# Recognition of a GFA-Family Protein by a Nanobody: A Study in Side-Chain Exchange

## The target and its site

The target is a bacterial protein of the GFA family, named after a glutathione-dependent formaldehyde-activating enzyme; the chain used here may be one domain of it. The binder is a nanobody, a single antibody domain that reaches its target mainly through three loops, CDR1, CDR2 and CDR3. Everything below was computed, not measured: both the structures and the judgements of binding came from a model's reading of the interface, and whether any of these designs binds in reality is unknown.

Target sequence: MTIRGSCLCGAVSYEITGSFKVMGNCHCSICRKSHGAAFATWGIIDPDQFRWTSGETFVQAYESSPGRQRGFCQKCGTPLVSLHFGEVGEVVVGTVDDDPGMRPSEHIFVASKAPWHEISDTLPQFDEWPPEIDSSLTLEVR

Starting binder sequence: QVQLQESGGGLVQAGGSLRLSCAASGNDYLLLLMGWYRQAPGKEREFVAAIYRKGKTYYADSVKGRFTISRDNAKNTVYLQMNSLKPEDTAVYYCASRLGRYWGQGTQVTVSS

This is the structural model for those sequences.
């Protein structure tokens, strides 16, 4: 199975071998701002599933935290991927050209949900309260 | 959800070694990329090392050559072998999932001169 995607202007394209590990909706403020949207839909992958098929030189990266960069097409601004230590770990599902054969299974970081947006589906919602698992994580995830 | 439990911290003389362990449980995709961060008093938490399930590793420059991250996927346990320890390695060490999306409670490492 091969998942193909591209940016708005078509200058950048990619392929994913196999399927996403999980697909989900992230409501954190970084995702909302980086996408200009109520939430971001991410597909999680192993990096060895991913390759650029065209236009990799047009991909610019913004480091949003140590080891995590947000890759976008410098020509049209389309957010495409999240990079973990330079390797693609997450794909912006909105850039997938065809049906990836999977649906979002959850909402995460709902505690940071845009106040003007209402979730109308029945998917599990998680606040993602890292302090109960890690007392210092909340201070770094803003 | 992810649960992370560190162990193996303690007091050690400069030049010595320690091995930290992190027992992890949770959704499989959250355990794909595991790592260690550390925080000294009055300083920001900093990246130490990370490892993918398939074994690819990354290190901060300050620990490269002295620290080794490894994992046992059958046990969902991540290790940090710390050799040639220096007083500046003194910190609380945190196990982390997916670049700090989730953290453990931390284990204290103190390196005396």

Residues are numbered sequentially along each chain as shown, not by an antibody scheme.

The site is mixed in character. Target Val22, Ile44, Pro47 and Phe85 offer hydrophobic surface, with His84 beside Phe85. Around them lie acidic residues, Asp46, Asp48, Glu87, Glu90 and Glu106, and one basic residue, Arg68.

In the starting model, CDR1 placed Tyr29 against Val22 and Ile44, with a hydrogen bond to Glu106, while Leu32 met Asp46 and Leu33 met His84 and Phe85. In CDR2, Tyr52 covered Pro47, Tyr58 lay on Phe85 and hydrogen-bonded to Glu87, and Lys54 and Lys56 formed salt bridges with Asp48 and Glu87. In CDR3, Arg98 paired with Glu90, Leu99 nestled among Arg68, His84 and Phe85, and Arg101 sat uncomfortably near Arg68, a like charge. Each step below edited the running best, the strongest design predicted up to that point.

## CDR1 and CDR3 around Asp46 and Phe85

The first step put threonine in place of Leu32 and glycine in place of Leu99. Leu32 had touched Asp46; Leu99 had filled the space by Arg68, His84 and Phe85. Predicted binding to the target was examined for this double variant, and the result was a loss relative to the running best, which stayed unchanged. The model gave no reliable pose, so the new contacts are unknown. A likely contributor is glycine, which has no side chain to cover Phe85.

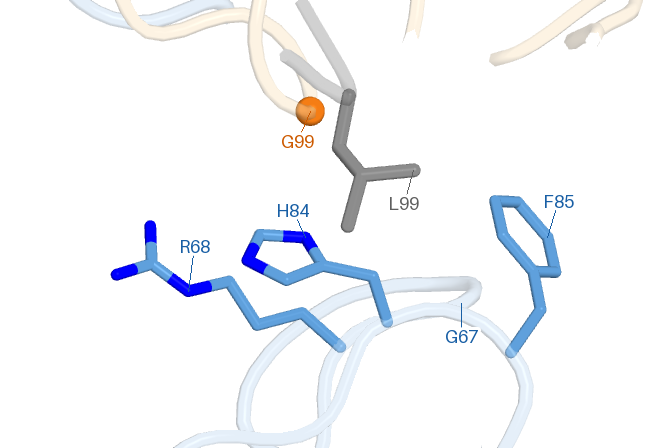
Glycine in place of Leu99, with the old side chain gray, the new one orange and target residues Gly67, Arg68, His84 and Phe85 blue. The close-ups each come from a single predicted structure, whose polar contacts are dashed; a bond that most other predictions lack is treated as absent in the text.

The next step combined lysine in place of Leu32, arginine in place of Tyr58 and valine in place of Tyr102. Leu32 had met Asp46, Tyr58 had joined Phe85 and Glu87, and Tyr102 had held no steady contact. The triple variant's predicted affinity sank far below that of the running best, so none of the edits was kept. Again no dependable pose emerged. Both new positive charges would have lain near acidic residues, so simple charge matching does not explain the loss.

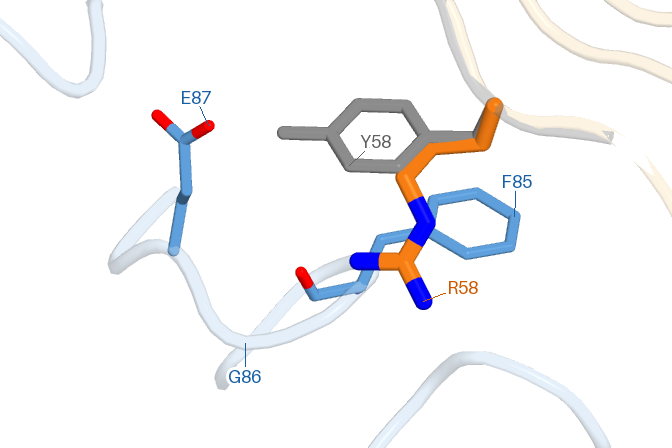
Arginine in place of Tyr58, laid onto the earlier design's pose, near target Phe85, Gly86 and Glu87.

## Asp48, Glu90 and the neighboring strands

Here asparagine took the place of Lys54 and tyrosine the place of Arg98, two residues that had made salt bridges with Asp48 and Glu90. The variant was predicted to bind the target more strongly than the running best, and both edits were carried forward. Asn54 kept hold of Asp48 through a hydrogen bond and close contact. Tyr98 hydrogen-bonded to Glu90 and also reached Ile44 and His84. The binder shifted slightly in the model, and Leu33 lost His84 while Leu99 lost Arg68. Tyrosine probably suited this spot because it can meet both an acid and a hydrophobic surface, though the two edits were not separated.

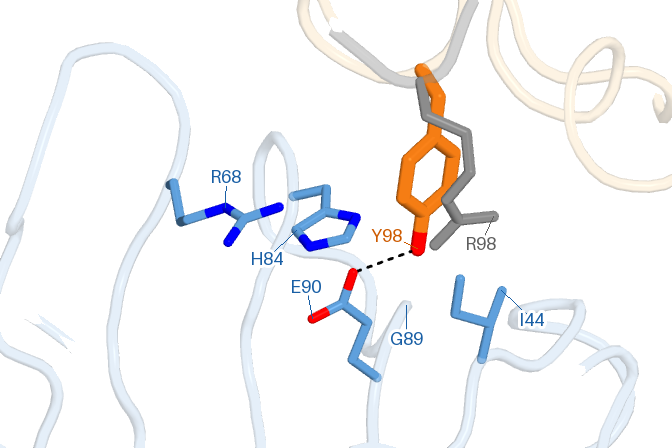
Tyrosine in place of Arg98, beside target Ile44, Arg68, His84, Gly89 and Glu90.

The following step brought leucine in place of Tyr29, arginine in place of Leu32 and serine in place of Leu99. Tyr29 now rested on Lys21, Val22 and Ile44, Leu32 on Asp46, and Leu99 on His84 and Phe85. Together the edits were predicted to weaken binding greatly, and the running best stood. No trustworthy pose was obtained. One plausible reason is that serine is too small and polar to replace leucine against Phe85.

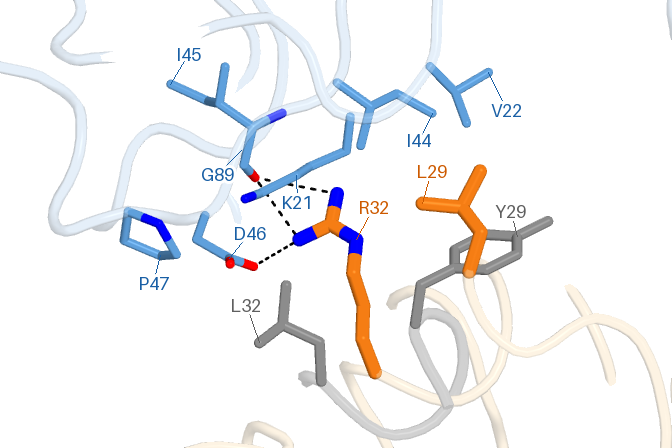
Leucine in place of Tyr29 and arginine in place of Leu32, near target Lys21, Val22, Ile44 and Asp46.

## Pro47, Phe85 and the loops that face them

Tyrosine in place of Leu30 was then paired with isoleucine in place of Tyr58. Leu30 had no steady partner on the target; Tyr58 had its contact with Phe85 and hydrogen bond to Glu87. Predicted binding was examined for the pair, and the result was a large loss relative to the running best, which was retained. With no clear pose to inspect, the contacts cannot explain the result or divide it between the edits.

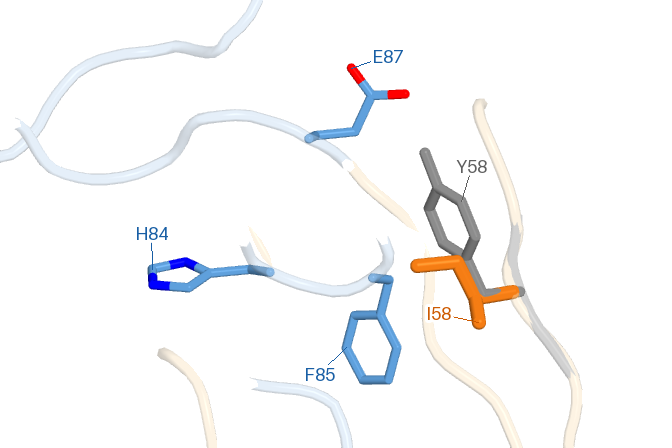
Isoleucine in place of Tyr58, laid onto the earlier design's pose, near target His84, Phe85 and Glu87.

Proline in place of Leu32, isoleucine in place of Leu99 and leucine in place of Gly100 came next. Leu32 had touched Asp46, Leu99 had touched His84 and Phe85, and Gly100 had made no steady contact. The predicted affinity of this variant fell far below that of the running best, and nothing was carried forward. The model could not place the binder with assurance. Since isoleucine is still hydrophobic, the trouble may have come partly from proline's rigidity or the loss of glycine's flexibility.

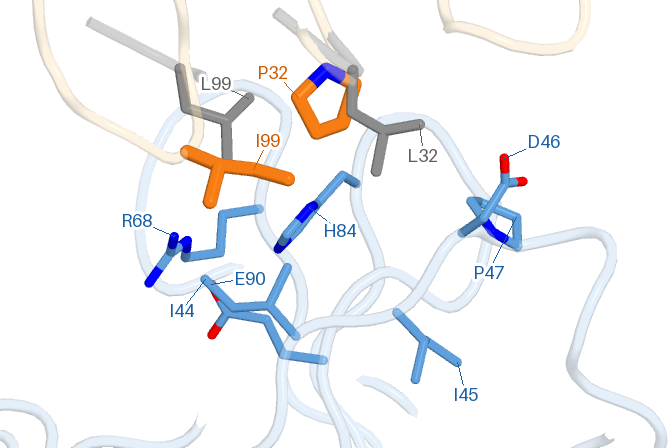
Isoleucine in place of Leu99 and proline in place of Leu32, laid onto the earlier design's pose, near target Asp46, Pro47, Arg68 and His84.

The next pair was serine in place of Tyr52 and tryptophan in place of Tyr58. Tyr52 had lain against Pro47 and Glu87, Tyr58 against Phe85 with its hydrogen bond to Glu87. The variant was predicted to bind far less strongly than the running best, which remained in place. Ser52 lost its steady contacts; Trp58 kept Phe85 but not the hydrogen bond. The binder moved, Leu99 left Phe85, and a new salt bridge between Arg53 and Asp46 did not rescue the design. Serine was probably too small to cover Pro47.

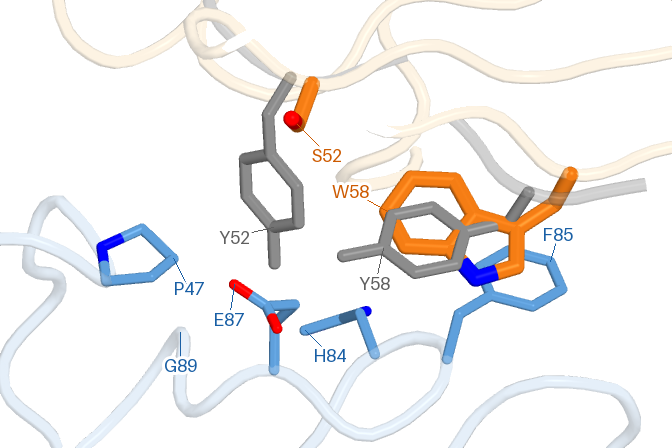
Tryptophan in place of Tyr58 and serine in place of Tyr52, near target Pro47, His84, Phe85 and Glu87.

Tyrosine in place of Leu30 returned in a new combination, with phenylalanine in place of Tyr52 and alanine in place of Arg101. Leu30 was still without a steady partner, Tyr52 covered Pro47 and Glu87, and Arg101 lay against target Trp129 and Pro130. The three edits together were predicted to improve binding greatly, and all were carried forward. Tyr30 now met Trp129, Phe52 kept its old partners and added His84, and Ala101 stayed on Trp129. After a shift in pose, Leu33 regained His84, and Leu99 regained Arg68 and added Gly67. More aromatic and hydrophobic contact is a reasonable explanation, but no single edit can claim the gain.

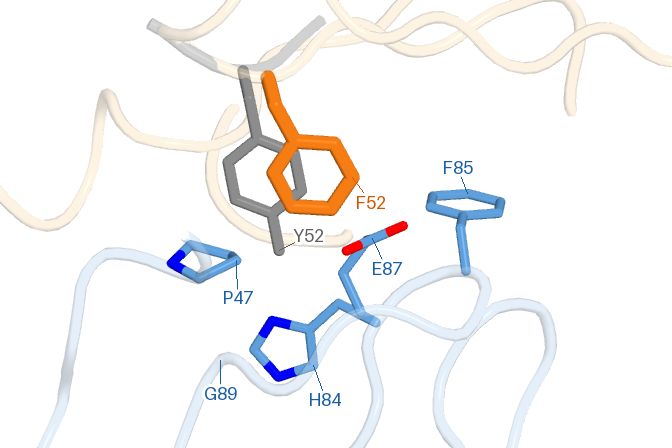
Phenylalanine in place of Tyr52, near target Pro47, His84, Phe85 and Glu87.

The step after that used glutamine in place of Leu32, lysine in place of Asn54 and isoleucine in place of Tyr58. Leu32 had touched Asp46, Asn54 had hydrogen-bonded to Asp48, and Tyr58 had joined Phe85 and Glu87. Predicted binding was examined, and the result was parity with the running best, which was kept. Gln32 hydrogen-bonded to the backbone of Ile45, Lys54 had only a marginal contact with Asp48, and Ile58 held Phe85 alone. Lys56 gained a hydrogen bond to the backbone of Phe85, while Leu33 lost His84. Gains and losses may have offset one another.

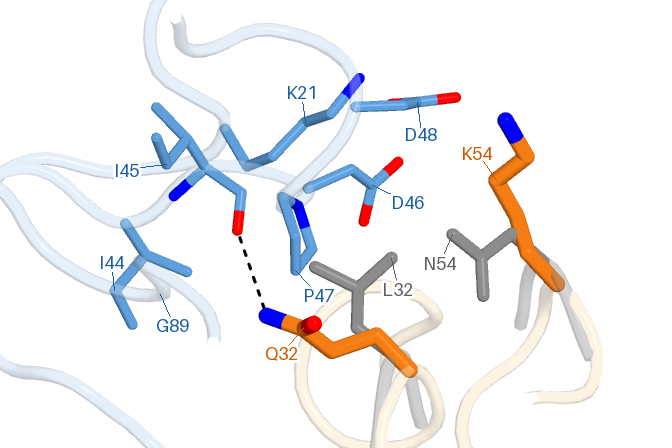
Glutamine in place of Leu32 and lysine in place of Asn54, near target Ile44, Ile45, Asp46 and Asp48.

## Around Ile44 and Trp129

Attention passed to three tyrosines: tryptophan replaced Tyr29, valine replaced Tyr30 and serine replaced Tyr98. Tyr29 had covered Lys21, Val22 and Ile44; Tyr30 had met Trp129; Tyr98 had touched Ile44, His84, Glu90 and Trp129, with a hydrogen bond to Glu90. The variant's predicted affinity dropped far below that of the running best, and no edit was kept. Trp29 spread over Val22, Gly24, Ile44 and Ile108, but Val30 found no steady partner and Ser98 only grazed Arg68 and His84. The pose moved, and Asn54 lost Asp48. Losing two aromatic rings near Trp129 probably mattered.

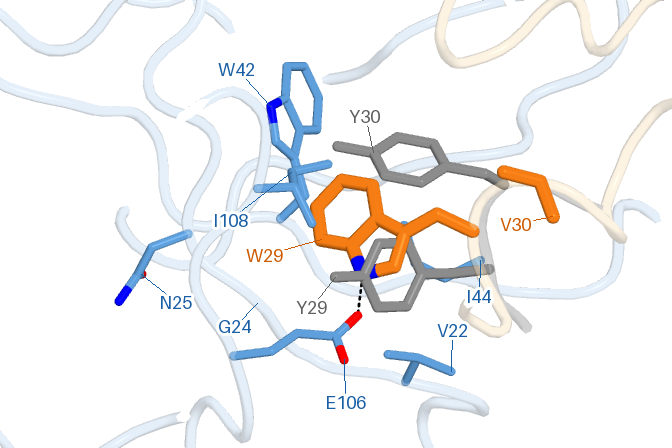
Tryptophan in place of Tyr29 and valine in place of Tyr30, with the old binder laid onto the new pose, near target Val22, Gly24, Ile44 and Ile108.

Next came valine in place of Leu32, leucine in place of Phe52 and aspartate in place of Leu99. Leu32 had touched Asp46, Phe52 had covered Pro47, His84 and Glu87, and Leu99 had sat among Gly67, Arg68, His84 and Phe85. The variant was predicted to bind far less strongly than the running best, which was unchanged. Val32 kept Asp46, and Leu52 lost only His84. Asp99 gained a salt bridge with Arg68 and a hydrogen bond to His84, but gave up Phe85. A plausible reading is that the new charge pair did not repay the lost hydrophobic contact.

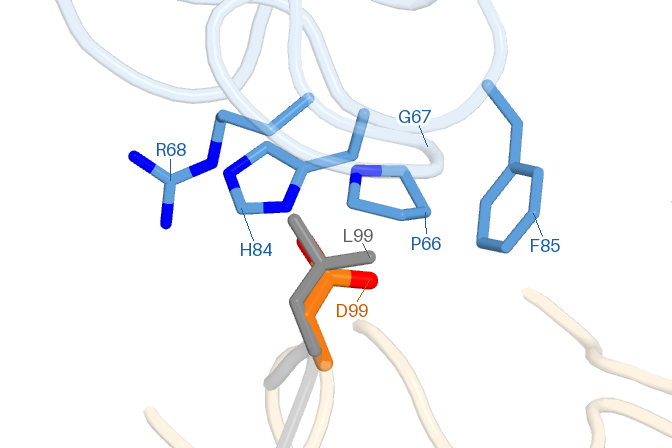
Aspartate in place of Leu99, near target Gly67, Arg68, His84 and Phe85.

Glutamate in place of Phe52, glycine in place of Tyr98 and valine in place of Leu99 altered much the same surface. The old residues had covered Pro47 and Glu87, Ile44 and Glu90, and Arg68 and Phe85 respectively, all three also touching His84. This set was predicted to weaken binding greatly, so the running best carried on. The model reached no firm pose. Glu52 would have brought a negative charge close to Glu87, a likely source of repulsion.

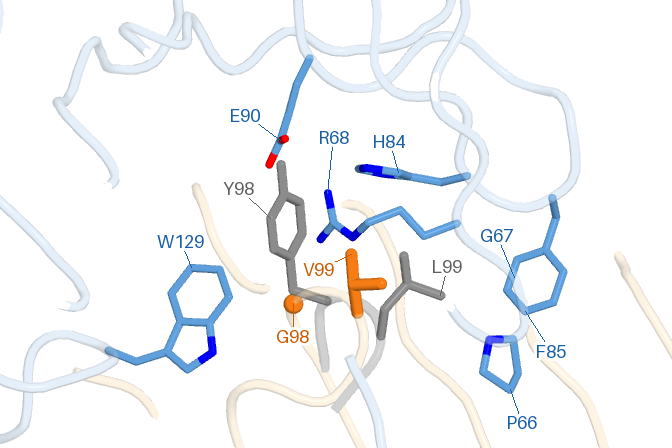
Valine in place of Leu99 and glycine in place of Tyr98, laid onto the earlier design's pose, near target Arg68, His84, Phe85 and Glu90.

Lysine in place of Asn27 was then joined with isoleucine in place of Tyr58. Asn27 had no steady contact, and Tyr58 still had Phe85 and Glu87. Predicted binding was examined, and the result was a gain over the running best; both edits were carried forward. Lys27 still touched nothing steadily. Ile58 kept Phe85 but lost the hydrogen bond to Glu87, while the backbone of Gln1 gained one to the backbone of Glu132. These contacts do not settle which edit helped.

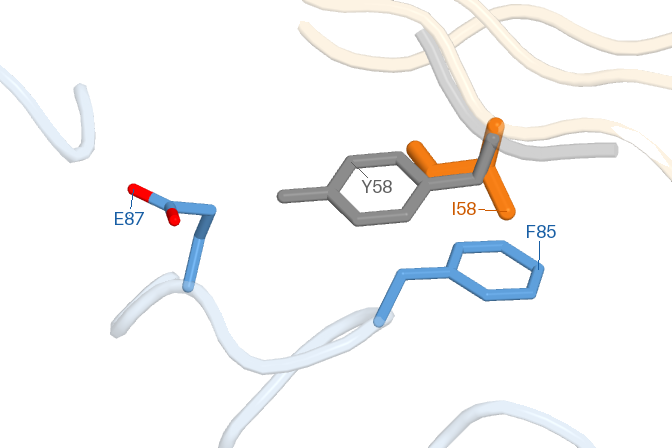
Isoleucine in place of Tyr58, near target Phe85 and Glu87.

Phenylalanine in place of Tyr98 and leucine in place of Tyr102 followed. Tyr98 had its contacts with Ile44, His84, Glu90 and Trp129 and its hydrogen bond to Glu90; Tyr102 lay on Trp129 and hydrogen-bonded to the backbone of Pro130. The pair's predicted affinity sank far below that of the running best, and neither edit was kept. In a shifted pose, Phe98 had no steady contact and Leu102 moved to Ile133. Gln1 lost Pro130, Ala50 lost Phe85 and Phe52 lost His84. Both edits removed a hydroxyl, and with it a hydrogen bond, which may be part of the cause.

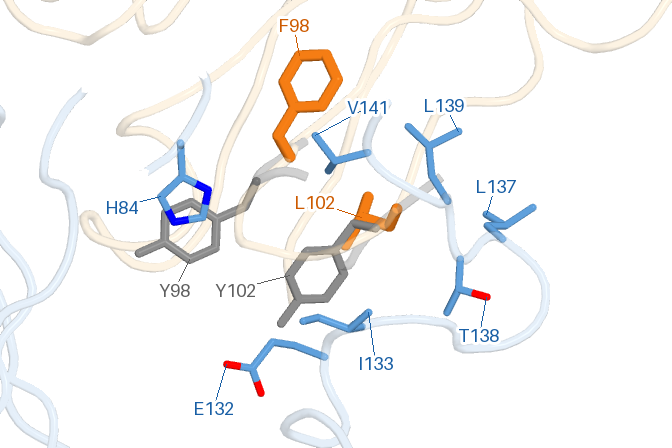
Phenylalanine in place of Tyr98 and leucine in place of Tyr102, near target His84, Glu132, Ile133 and Leu137.

## From Val22 across to Glu87

The next step set lysine in place of Tyr29 and isoleucine in place of Leu33. Tyr29 had covered Lys21, Val22 and Ile44; Leu33 had touched Phe85. The variant was predicted to bind far less strongly than the running best, which was retained. Lys29 formed a salt bridge with Glu106 but kept only Val22 of its former partners, and Ile33 turned from Phe85 to His84. The pose shifted, costing Gln1 its contacts with Pro130 and Glu132 and Leu32 its contact with Asp46. The salt bridge probably did not make up for the lost aromatic surface.

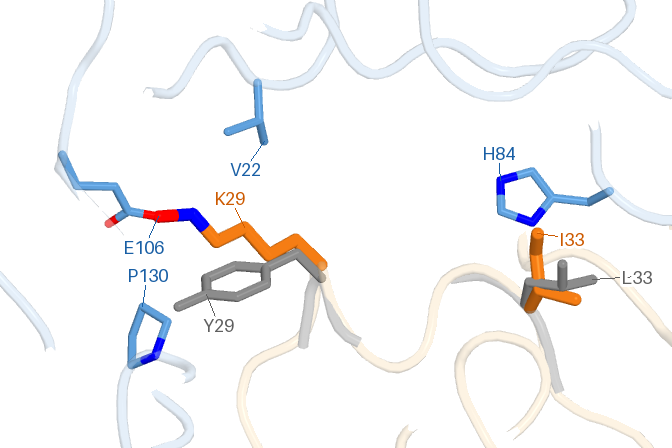
Lysine in place of Tyr29 and isoleucine in place of Leu33, with the old binder laid onto the new pose, near target Val22, His84 and Glu106.

Serine in place of Asn54, tyrosine in place of Ile58 and tyrosine in place of Ala101 were tried together. Asn54 had held Asp48, Ile58 had met Phe85, and Ala101 had rested on Trp129. The set was predicted to weaken binding greatly, and none of it was kept. Ser54 lost Asp48, Tyr58 stayed on Phe85, and Tyr101 moved to Ile108 and Phe109. Tyr30 gained a hydrogen bond to Glu106, but Gln1 lost its contacts with Pro130, Pro131 and Glu132 as the pose changed. Tyr101 may simply have been too bulky for alanine's place.

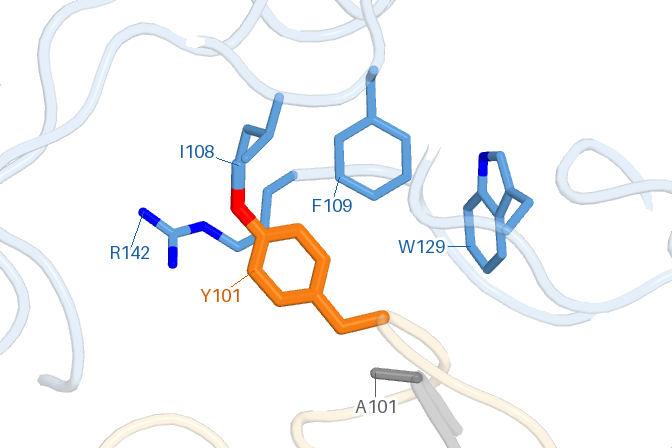
Tyrosine in place of Ala101, near target Ile108, Phe109 and Trp129.

Leucine in place of Tyr29 came back, now with aspartate in place of Lys56. Tyr29 had its usual hold on Lys21, Val22 and Ile44, and Lys56 its salt bridge with Glu87. Predicted binding was examined, and the result was a large loss relative to the running best, which stood. No convincing pose was found. Asp56 would have set like charges against each other at Glu87, a probable penalty.

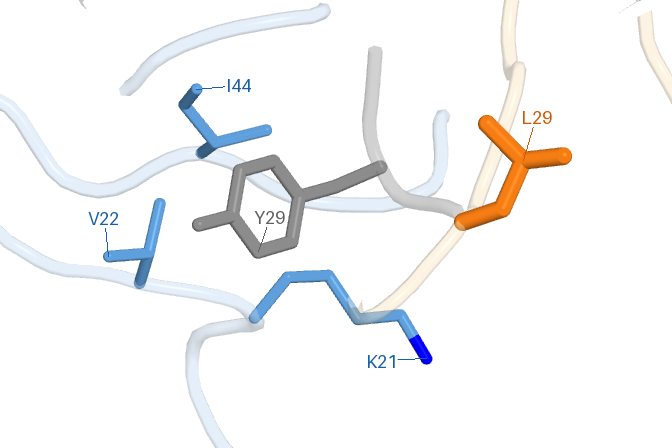
Leucine in place of Tyr29, laid onto the earlier design's pose, near target Lys21, Val22 and Ile44.

Tyrosine in place of Ile58 was also paired with leucine in place of Tyr98. Ile58 had met Phe85; Tyr98 had joined Ile44, His84, Glu90 and Trp129. The pair's predicted affinity fell far below that of the running best, and both edits were dropped. Tyr58 recovered its hydrogen bond to Glu87, but Leu98 had only faint contact with His84 and Phe85. The pose shifted, and Gln1 again lost its partners. Leucine offers neither tyrosine's ring nor its hydroxyl, which probably counted against it.

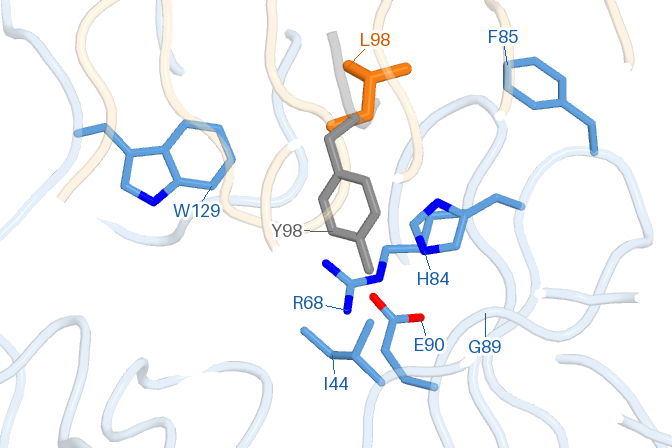
Leucine in place of Tyr98, near target Ile44, His84, Phe85 and Glu90.

## What this target wants from a binder

The overall best was therefore the design that joined Lys27 and Ile58 to the earlier gains: Tyr30, Phe52, Asn54, Tyr98 and Ala101. It was predicted to bind far more strongly than the starting design, with a confidently modelled interface.

Final binder sequence: QVQLQESGGGLVQAGGSLRLSCAASGKDYYLLLMGWYRQAPGKEREFVAAIFRNGKTIYADSVKGRFTISRDNAKNTVYLQMNSLKPEDTAVYYCASYLGAYWGQGTQVTVSS

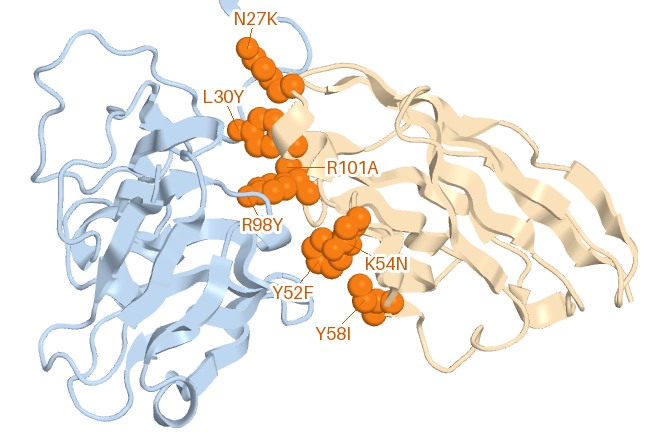
The whole final complex, with the target pale blue, the binder pale orange and the side chains that differ from the start shown as orange spheres.

The predictions favor tyrosine at position 98, where one side chain serves Ile44, His84, Trp129 and the acid Glu90. Serine, glycine, phenylalanine and leucine there all belonged to losing variants. They also favor tyrosine at 29, over Val22 and Ile44, and leucine at 99, beside His84 and Phe85. Every replacement tried at these two positions lost, though always in company with other edits.

At 52, a broad aromatic residue over Pro47 looks best; serine, leucine and glutamate all appeared in losing sets. Tyr30 and Ala101 go well together beside Trp129, but their separate worth is unproven. Lys56 suits Glu87, and Asn54 suits Asp48, although lysine at 54 was part of a variant at parity.

Other positions are less settled. Ile58 appeared in a loss, a draw and a gain, so its value seems to depend on its neighbors. At 32, glutamine was tolerated in one combination, while the other replacements all came in losing sets. Lys27 arrived with a gain but touched nothing steadily.

What the predictions advise against is placing acids near Glu87, shrinking the side chains that cover Pro47 and Phe85, and giving up hydrophobic or aromatic contact for a new salt bridge. Asp99 and Lys29 each formed such a bridge, and each belonged to a variant predicted to bind far less strongly.